# Reading a nanobody interface through its side chains

The starting design is a 122-residue nanobody set against a largely helical surface of an ALF repeat-containing protein from Actinomycetes. All structures and binding outcomes here are predicted, and none has been measured.

Target sequence: ILADPKSGKAVIREANRALDGTMDDQRAFLETGYRLAQAEDDRVAIARILADPKSGKAVIREANRALDGTMDDQRAFLETGYRLAQGEDDRVAAFRILADPNSSPALRAAASAALDGTLEELRYFIAVGQYQIH

Starting nanobody: QVQLQESGGGSVQAGGSLTLSCAASGYTLSTLIFGWFRQAPGKENEGVAAIELPGGTTTYADSVKGRFTISRDNAKDTVYLRMNSLKPEDTAIYYCASVEYSPNLEVSKLYWGQGTQVTVSS

Folding the sequences together gives this model.
């Protein structure tokens, strides 16, 4: 757990407390404490996504649904649902660029290519590529 | 898989009206956006209007604001472009387009219709 670079502050705090404690403290961490600490970290991560002004409508919708759900729902959002929701928002954004009459022919071609490709290619176009094309 | 079919084009005198339709088939919609585009003789293809299916948000090119209205039929996979106060500059082939959610969720697909001609005479 401590060797996992993805561990959040609450998980690290509770793991260190267990390591400094008795065998009963370590057993309690393994049985329940890790899950509760991870849930705390997950809710903080989701709240940060909601606070990000760049988060689009689908991301906001799915983040709120996860917060209204269980710890497992929140974990699933962070593992997969966020990326898919961001992809939904990116499709709309790229299509708006394609539909904008002020977009150059080069920008429109790039938007068309991004819309007909992988989520990773689409993410790059929205986050970076569109600003590099005249 | 997805097919888009435009209809409603034709010839009209300046100041007249037309309504275009775009019927979608062969897919399930949940998060799609539809758009109308046009290509005039000797010009680049340009966006005209778009509608987001969740929530119904619409956008328009400045050249058509106040004259054109995009809408959708809630009971059908059909979007419309109502064109009022038509001008000779509106003469073009009009295309509908949509982006759809790929079944594998890791790819995106852009779909175009075949186009319908709109001619506005002086």

Numbering runs sequentially along each chain, without an antibody scheme. The binder's Ile33 (CDR1), Phe37 (framework), and Ala97, Val99 and Leu110 (CDR3) surround target Phe95. CDR3 also follows the target's backbone from Leu115 to Leu119, while Glu52 in CDR2 pairs with target Lys57 and Arg96.

Every replacement is in the binder. Each variant is made from, and compared with, the parent sequence, meaning the best design so far.

## 1. Y101F

Tyr101 in CDR3 rests against target Arg91. Is it true that Y101F strengthens predicted binding?

Yes, predicted binding improves, and Y101F enters the parent sequence. Phe101 keeps the Arg91 contact and also reaches target Leu119. Removing the hydroxyl probably suits the ring to this partly nonpolar patch.

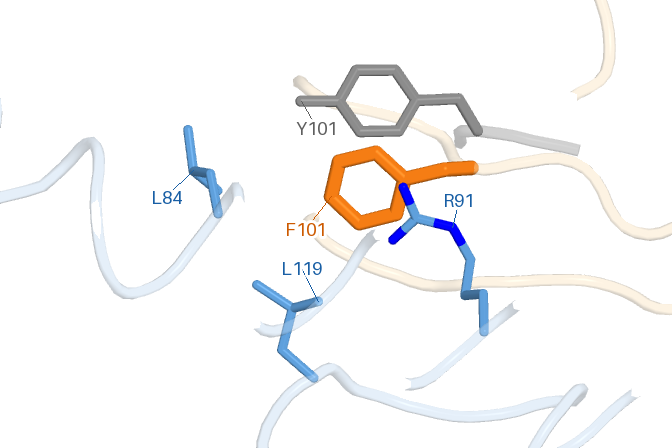
Y101F beside target Leu84, Arg91 and Leu119, with the old side chain gray, the new one orange and target residues blue. Dashes in these pictures mark polar contacts in a single prediction; the discussion ignores those that don't recur across predictions.

## 2. F34A/A97W/V99M

Phe34 in CDR1 grazes target Phe95. Ala97 sits against that ring, and Val99 touches both it and target Leu115. After these replacements, how well is the binder expected to bind?

Probably far less well, and no reliable bound arrangement emerges. Tryptophan and methionine may crowd Phe95, while losing Phe34 could loosen the nanobody's fold.

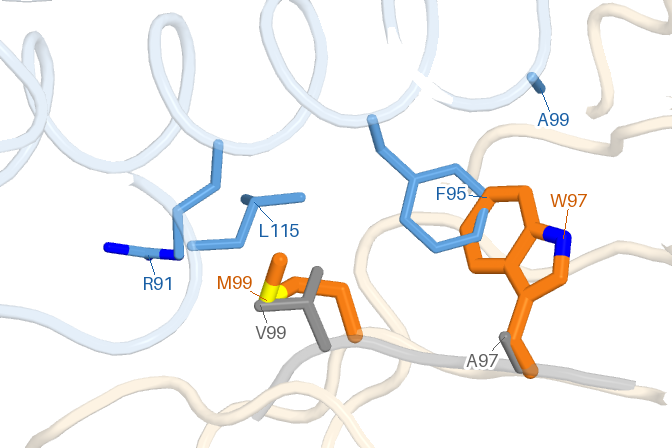
V99M and A97W, overlaid on the earlier design's pose, near target Arg91, Phe95, Ala99 and Leu115.

## 3. G35S

Gly35 in CDR1 lies just within reach of target Phe95. If we make G35S, do we lose predicted affinity?

Yes, it falls. Ser35 meets Phe95, but binder Leu110 loses target Leu115 and binder Glu44 loses target Pro105. Even a small polar side chain here seems to disturb the surrounding fit.

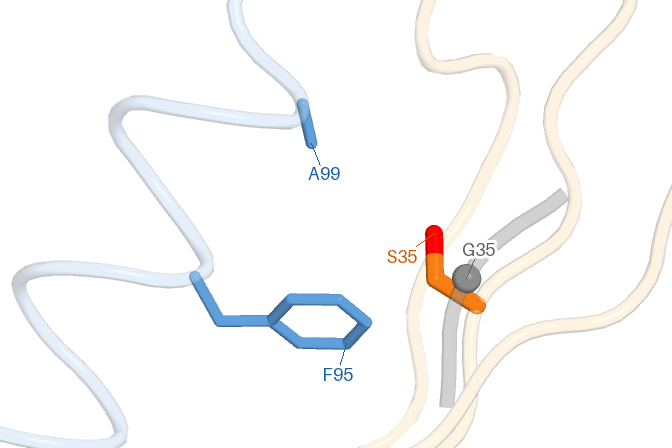
G35S with target Phe95 and Ala99.

## 4. T57A

Thr57 in CDR2 only brushes the target's Lys57. What consequence would you predict for target engagement with T57A?

Probably little change, so the parent sequence stays. Ala57 makes no lasting target contact, suggesting that the threonine contributes little in this setting.

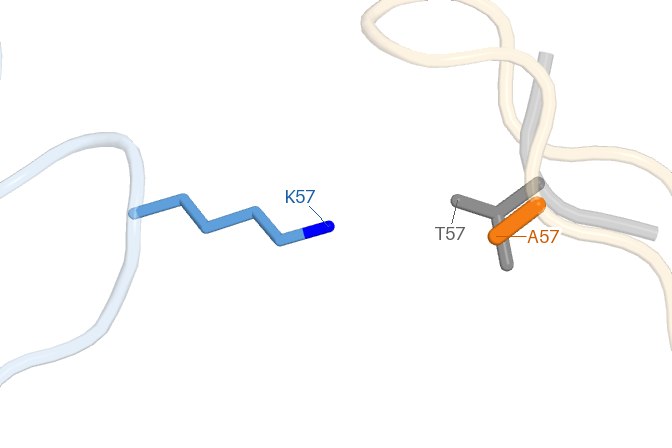
T57A with target Lys57.

## 5. L32Y/G35L/E106M

In CDR1, Leu32 touches target Glu88 and Gly35 skirts target Phe95. Glu106 in CDR3 forms a salt bridge with target Arg83 and meets target Leu119 through packing and a backbone hydrogen bond. What happens to predicted affinity when all three are replaced?

It falls sharply, leaving the complex without a dependable model. Leucine may not fit where serine is already unfavorable, and methionine cannot form a salt bridge, but their effects are not separated.

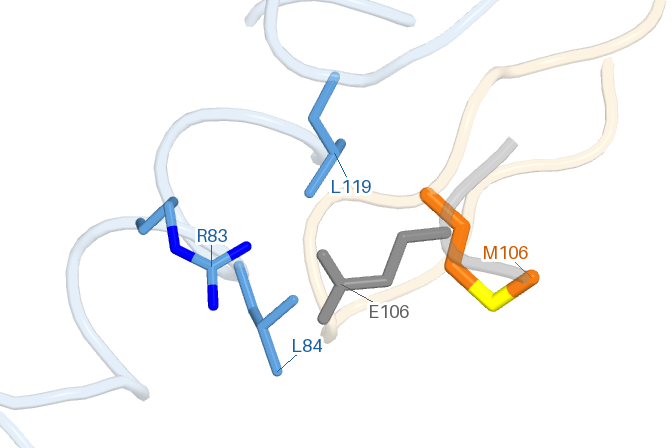
E106M, overlaid on the earlier design's pose, near target Arg83, Leu84 and Leu119.

## 6. L32G/F101L/E106M

Binder Leu32 contacts target Glu88, Phe101 lies against target Arg91 and Leu119, and Glu106 engages target Arg83 and Leu119. Does this set of replacements sacrifice predicted binding strength?

Yes, it does. Gly32 loses steady contact, Leu101 shifts to target Glu88 and Val92, and Met106 touches target Leu84 instead of its former partners. The new packing apparently cannot make up for the lost salt bridge and hold on Leu119.

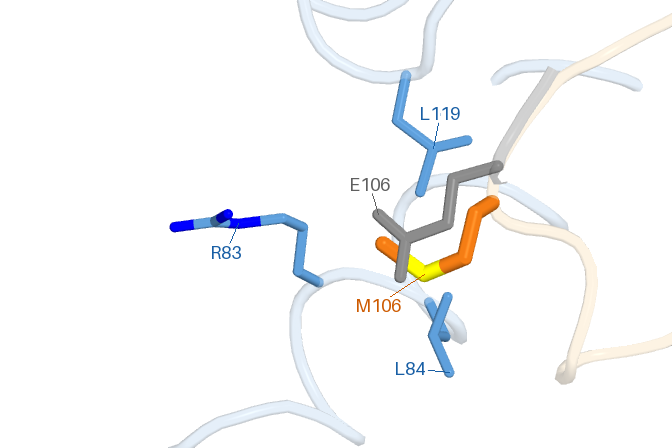
E106M with target Arg83, Leu84 and Leu119.

## 7. S108D

Ser108 in CDR3 touches target Arg91 and shares a backbone hydrogen bond with target Gly117. Is it true that S108D strengthens predicted binding?

No, predicted binding is essentially unchanged, and the serine stays. Asp108 keeps the backbone bond, touches target Leu115 and forms a salt bridge with Arg91. The cost of pulling a charge out of water may cancel that gain.

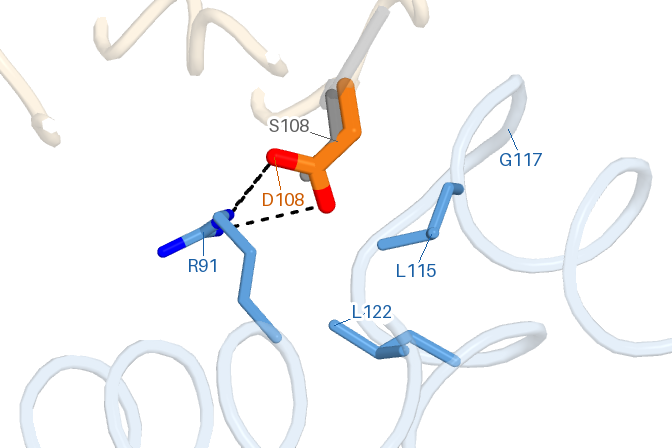
S108D with target Arg91, Leu115, Gly117 and Leu122.

## 8. V99L/S108D/L110K

Binder Val99 contacts target Phe95 and Leu115, and Ser108 meets target Arg91 and Gly117. Leu110 nestles among target Phe95, Leu98, Ser112 and Leu115. How well should this variant bind?

Probably much less well, and its placement on the target is uncertain. Since S108D alone is tolerated, suspicion falls on the other replacements. Lysine would put a charge in a hydrophobic cluster, and leucine at 99 may be too large.

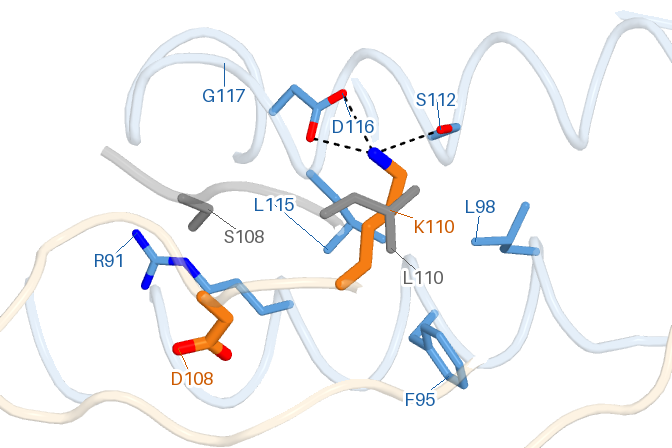
L110K and S108D with target Arg91, Phe95, Leu98, Ser112, Leu115, Asp116 and Gly117.

## 9. F34M/G35I/F101Q

Binder Phe34 and Gly35 make only glancing contact with target Phe95, while Phe101 touches target Arg91 and Leu119. If we make these replacements, do we lose predicted affinity?

Yes, a great deal, and no convincing complex emerges. Branched isoleucine may be too bulky at 35, and glutamine lacks the nonpolar ring that seems to suit 101.

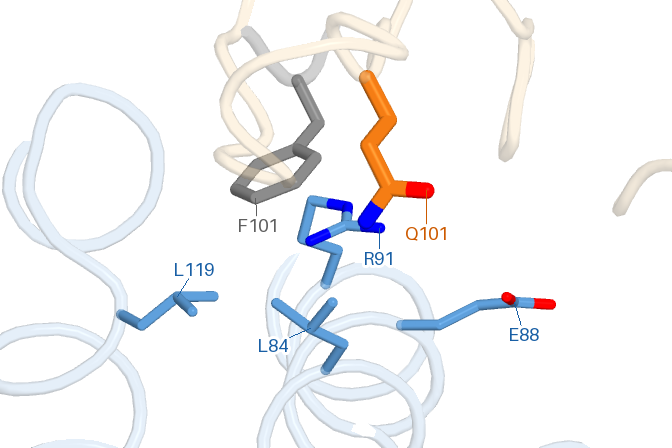
F101Q, overlaid on the earlier design's pose, near target Leu84, Glu88, Arg91 and Leu119.

## 10. L32T/F34L/V107R

Binder Leu32 touches target Glu88, Phe34 grazes target Phe95, and Val107 in CDR3 lies along target Gly117 and Thr118. What would you predict for target engagement?

Probably stronger engagement, so all three enter the parent sequence. Thr32 leans on target Arg91 and hydrogen-bonds to it, while Leu34 and Arg107 keep their predecessors' contacts. A small hydroxyl-bearing residue plausibly suits this charged neighborhood, though no replacement can take sole credit.

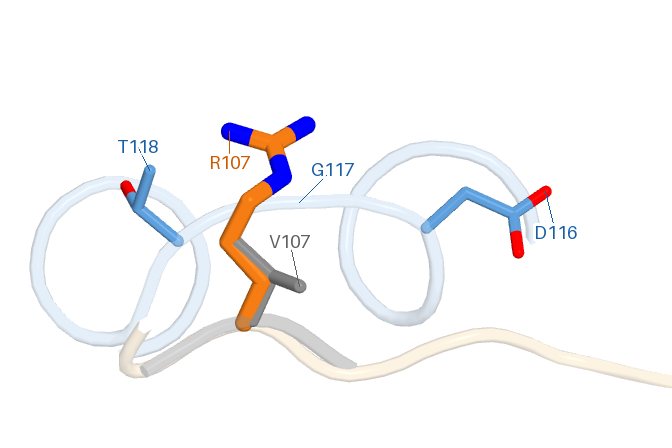
V107R with target Asp116, Gly117 and Thr118.

## 11. I33F/F101W/E106W

Binder Ile33 contacts target Val92 and Phe95. Phe101 now touches target Leu84, Arg91 and Leu119, and Glu106 pairs with target Arg83. What happens to predicted affinity with these larger aromatic residues?

It drops steeply. Phe33 and Trp101 keep the same partners, and Trp106 spreads onto target Thr80 and Leu84 but gives up the salt bridge. Binder Thr32 loses its hydrogen bond to Arg91, and Leu110 loses target Leu115 and Asp116. The added bulk probably displaces useful contacts.

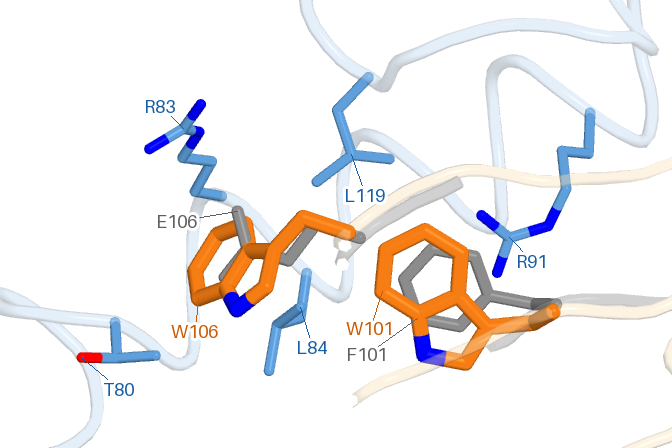
E106W and F101W with target Thr80, Arg83, Leu84, Arg91 and Leu119.

## 12. G35P/A97S/K109I

Binder Gly35 and Ala97 border target Phe95, and Lys109 in CDR3 shares a backbone hydrogen bond with target Leu115. Does replacing them sacrifice predicted binding strength?

Yes, severely. Pro35 touches Phe95 and target Ala99, and Ser97 still meets Phe95, but Ile109 loses the backbone bond. Binder Phe37 also leaves Phe95, and Thr32 leaves target Arg91. Proline may distort its strand, while serine adds polarity beside a hydrophobic ring.

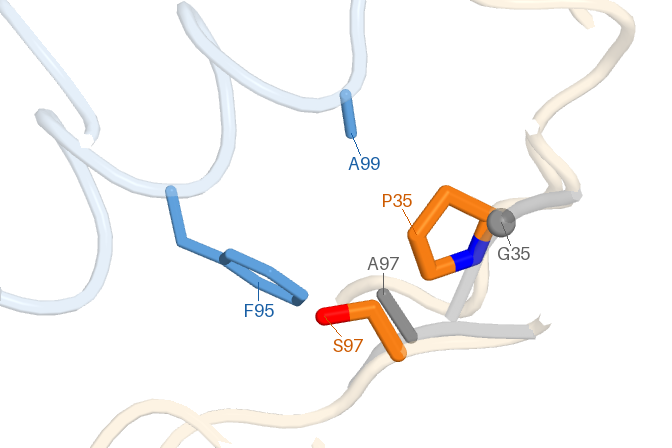
G35P and A97S near target Phe95 and Ala99, with the old binder overlaid on the new pose.

## 13. T32S/F101L/S108N

Binder Thr32, Phe101 and Ser108 all contact target Arg91. Phe101 also reaches target Leu84 and Leu119, and Ser108 bonds to the target's backbone. Is it true that this variant strengthens predicted binding?

No, predicted binding is much weaker. Asn108 adds hydrogen bonds to Arg91 and the backbone of target Thr118, but Ser32 loses steady contact. Leu101 again moves toward target Glu88 and Val92, leaving both leucines. The extra bonds evidently do not offset the losses.

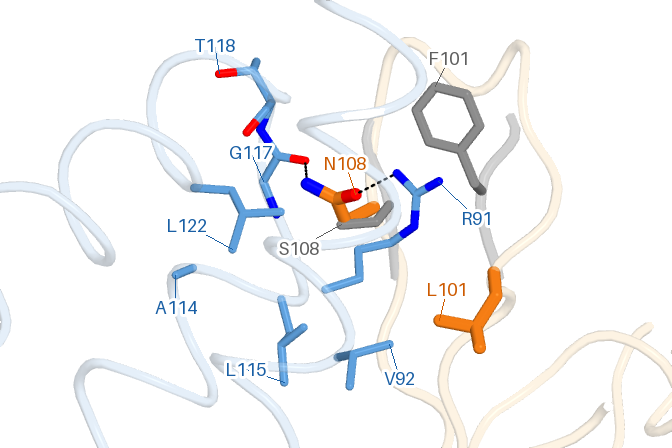
S108N and F101L with target Arg91, Val92, Ala114, Leu115, Gly117, Thr118 and Leu122.

## 14. E52R/P54S/T57D

In CDR2, Glu52 forms salt bridges with target Lys57 and Arg96, Pro54 brushes target Arg61 and Glu88, and Thr57 now hydrogen-bonds to target Lys57. How well is this variant expected to bind?

Probably better, and all three enter the parent sequence. Arg52 pairs with target Glu88 and Asp89, Ser54 hydrogen-bonds to Arg61 and Glu88, and Asp57 takes over the salt bridge to Lys57. Together they seem to match this mixed-charge surface better, although Arg52 sits near the like charges of Arg61 and Arg96.

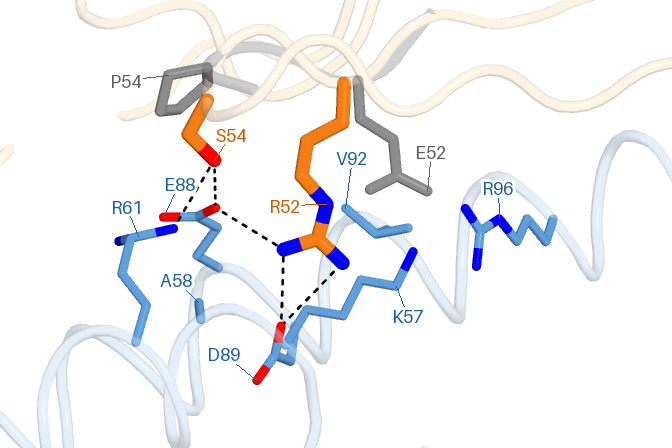
E52R and P54S with target Lys57, Ala58, Arg61, Glu88, Asp89, Val92 and Arg96.

## 15. L34D/D57F/R107Q

Binder Leu34 grazes target Phe95, and Asp57 pairs with target Lys57. Arg107 lies along target Gly117 and Thr118 and hydrogen-bonds to the backbone of target Asp116. If we replace them, do we lose predicted affinity?

Yes, heavily, and no trustworthy binding mode remains. Aspartate at 34 may bury a charge in the nanobody's fold, and phenylalanine cannot keep the salt bridge to Lys57.

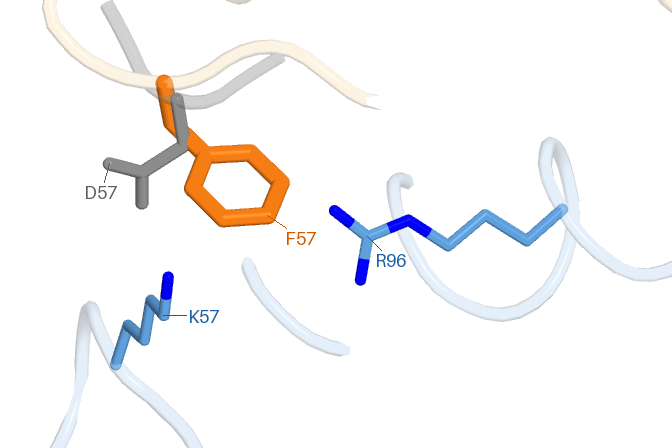
D57F, overlaid on the earlier design's pose, near target Lys57 and Arg96.

## What the predictions favor

The best design is variant 14, carrying L32T/F34L/E52R/P54S/T57D/Y101F/V107R. It is predicted to bind far better than the starting design, with a confidently modelled interface.

Final nanobody: QVQLQESGGGSVQAGGSLTLSCAASGYTLSTTILGWFRQAPGKENEGVAAIRLSGGDTTYADSVKGRFTISRDNAKDTVYLRMNSLKPEDTAIYYCASVEFSPNLERSKLYWGQGTQVTVSS

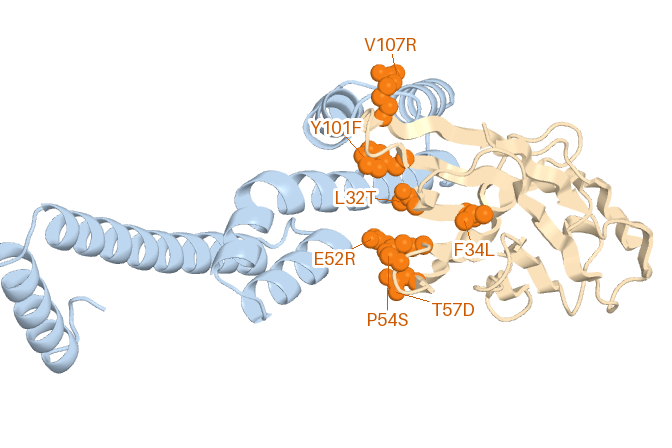
The whole final complex, with the target pale blue, the binder pale orange and side chains that differ from the start as orange spheres.

Around target Phe95, Leu98 and Leu115, the predictions favor a snug nonpolar surface from binder Ile33, Phe37, Ala97, Val99 and Leu110, with glycine at 35. Against target Arg91 and Leu119 they favor phenylalanine at 101, the only improvement isolated to one replacement. Binder residues 106 to 110 carry the hydrogen bonds to the target's backbone.

At the polar edges, the best design matches binder Thr32 to target Arg91, Glu106 to Arg83, Arg52 to Glu88 and Asp89, Ser54 to Arg61 and Glu88, and Asp57 to Lys57. These preferences rest on combined replacements.

The predictions argue against a side chain at 35 and, less directly, against bulk or charge around target Phe95 or trading the Glu106 salt bridge for hydrophobic contact. They favor new contacts that leave this central fit intact.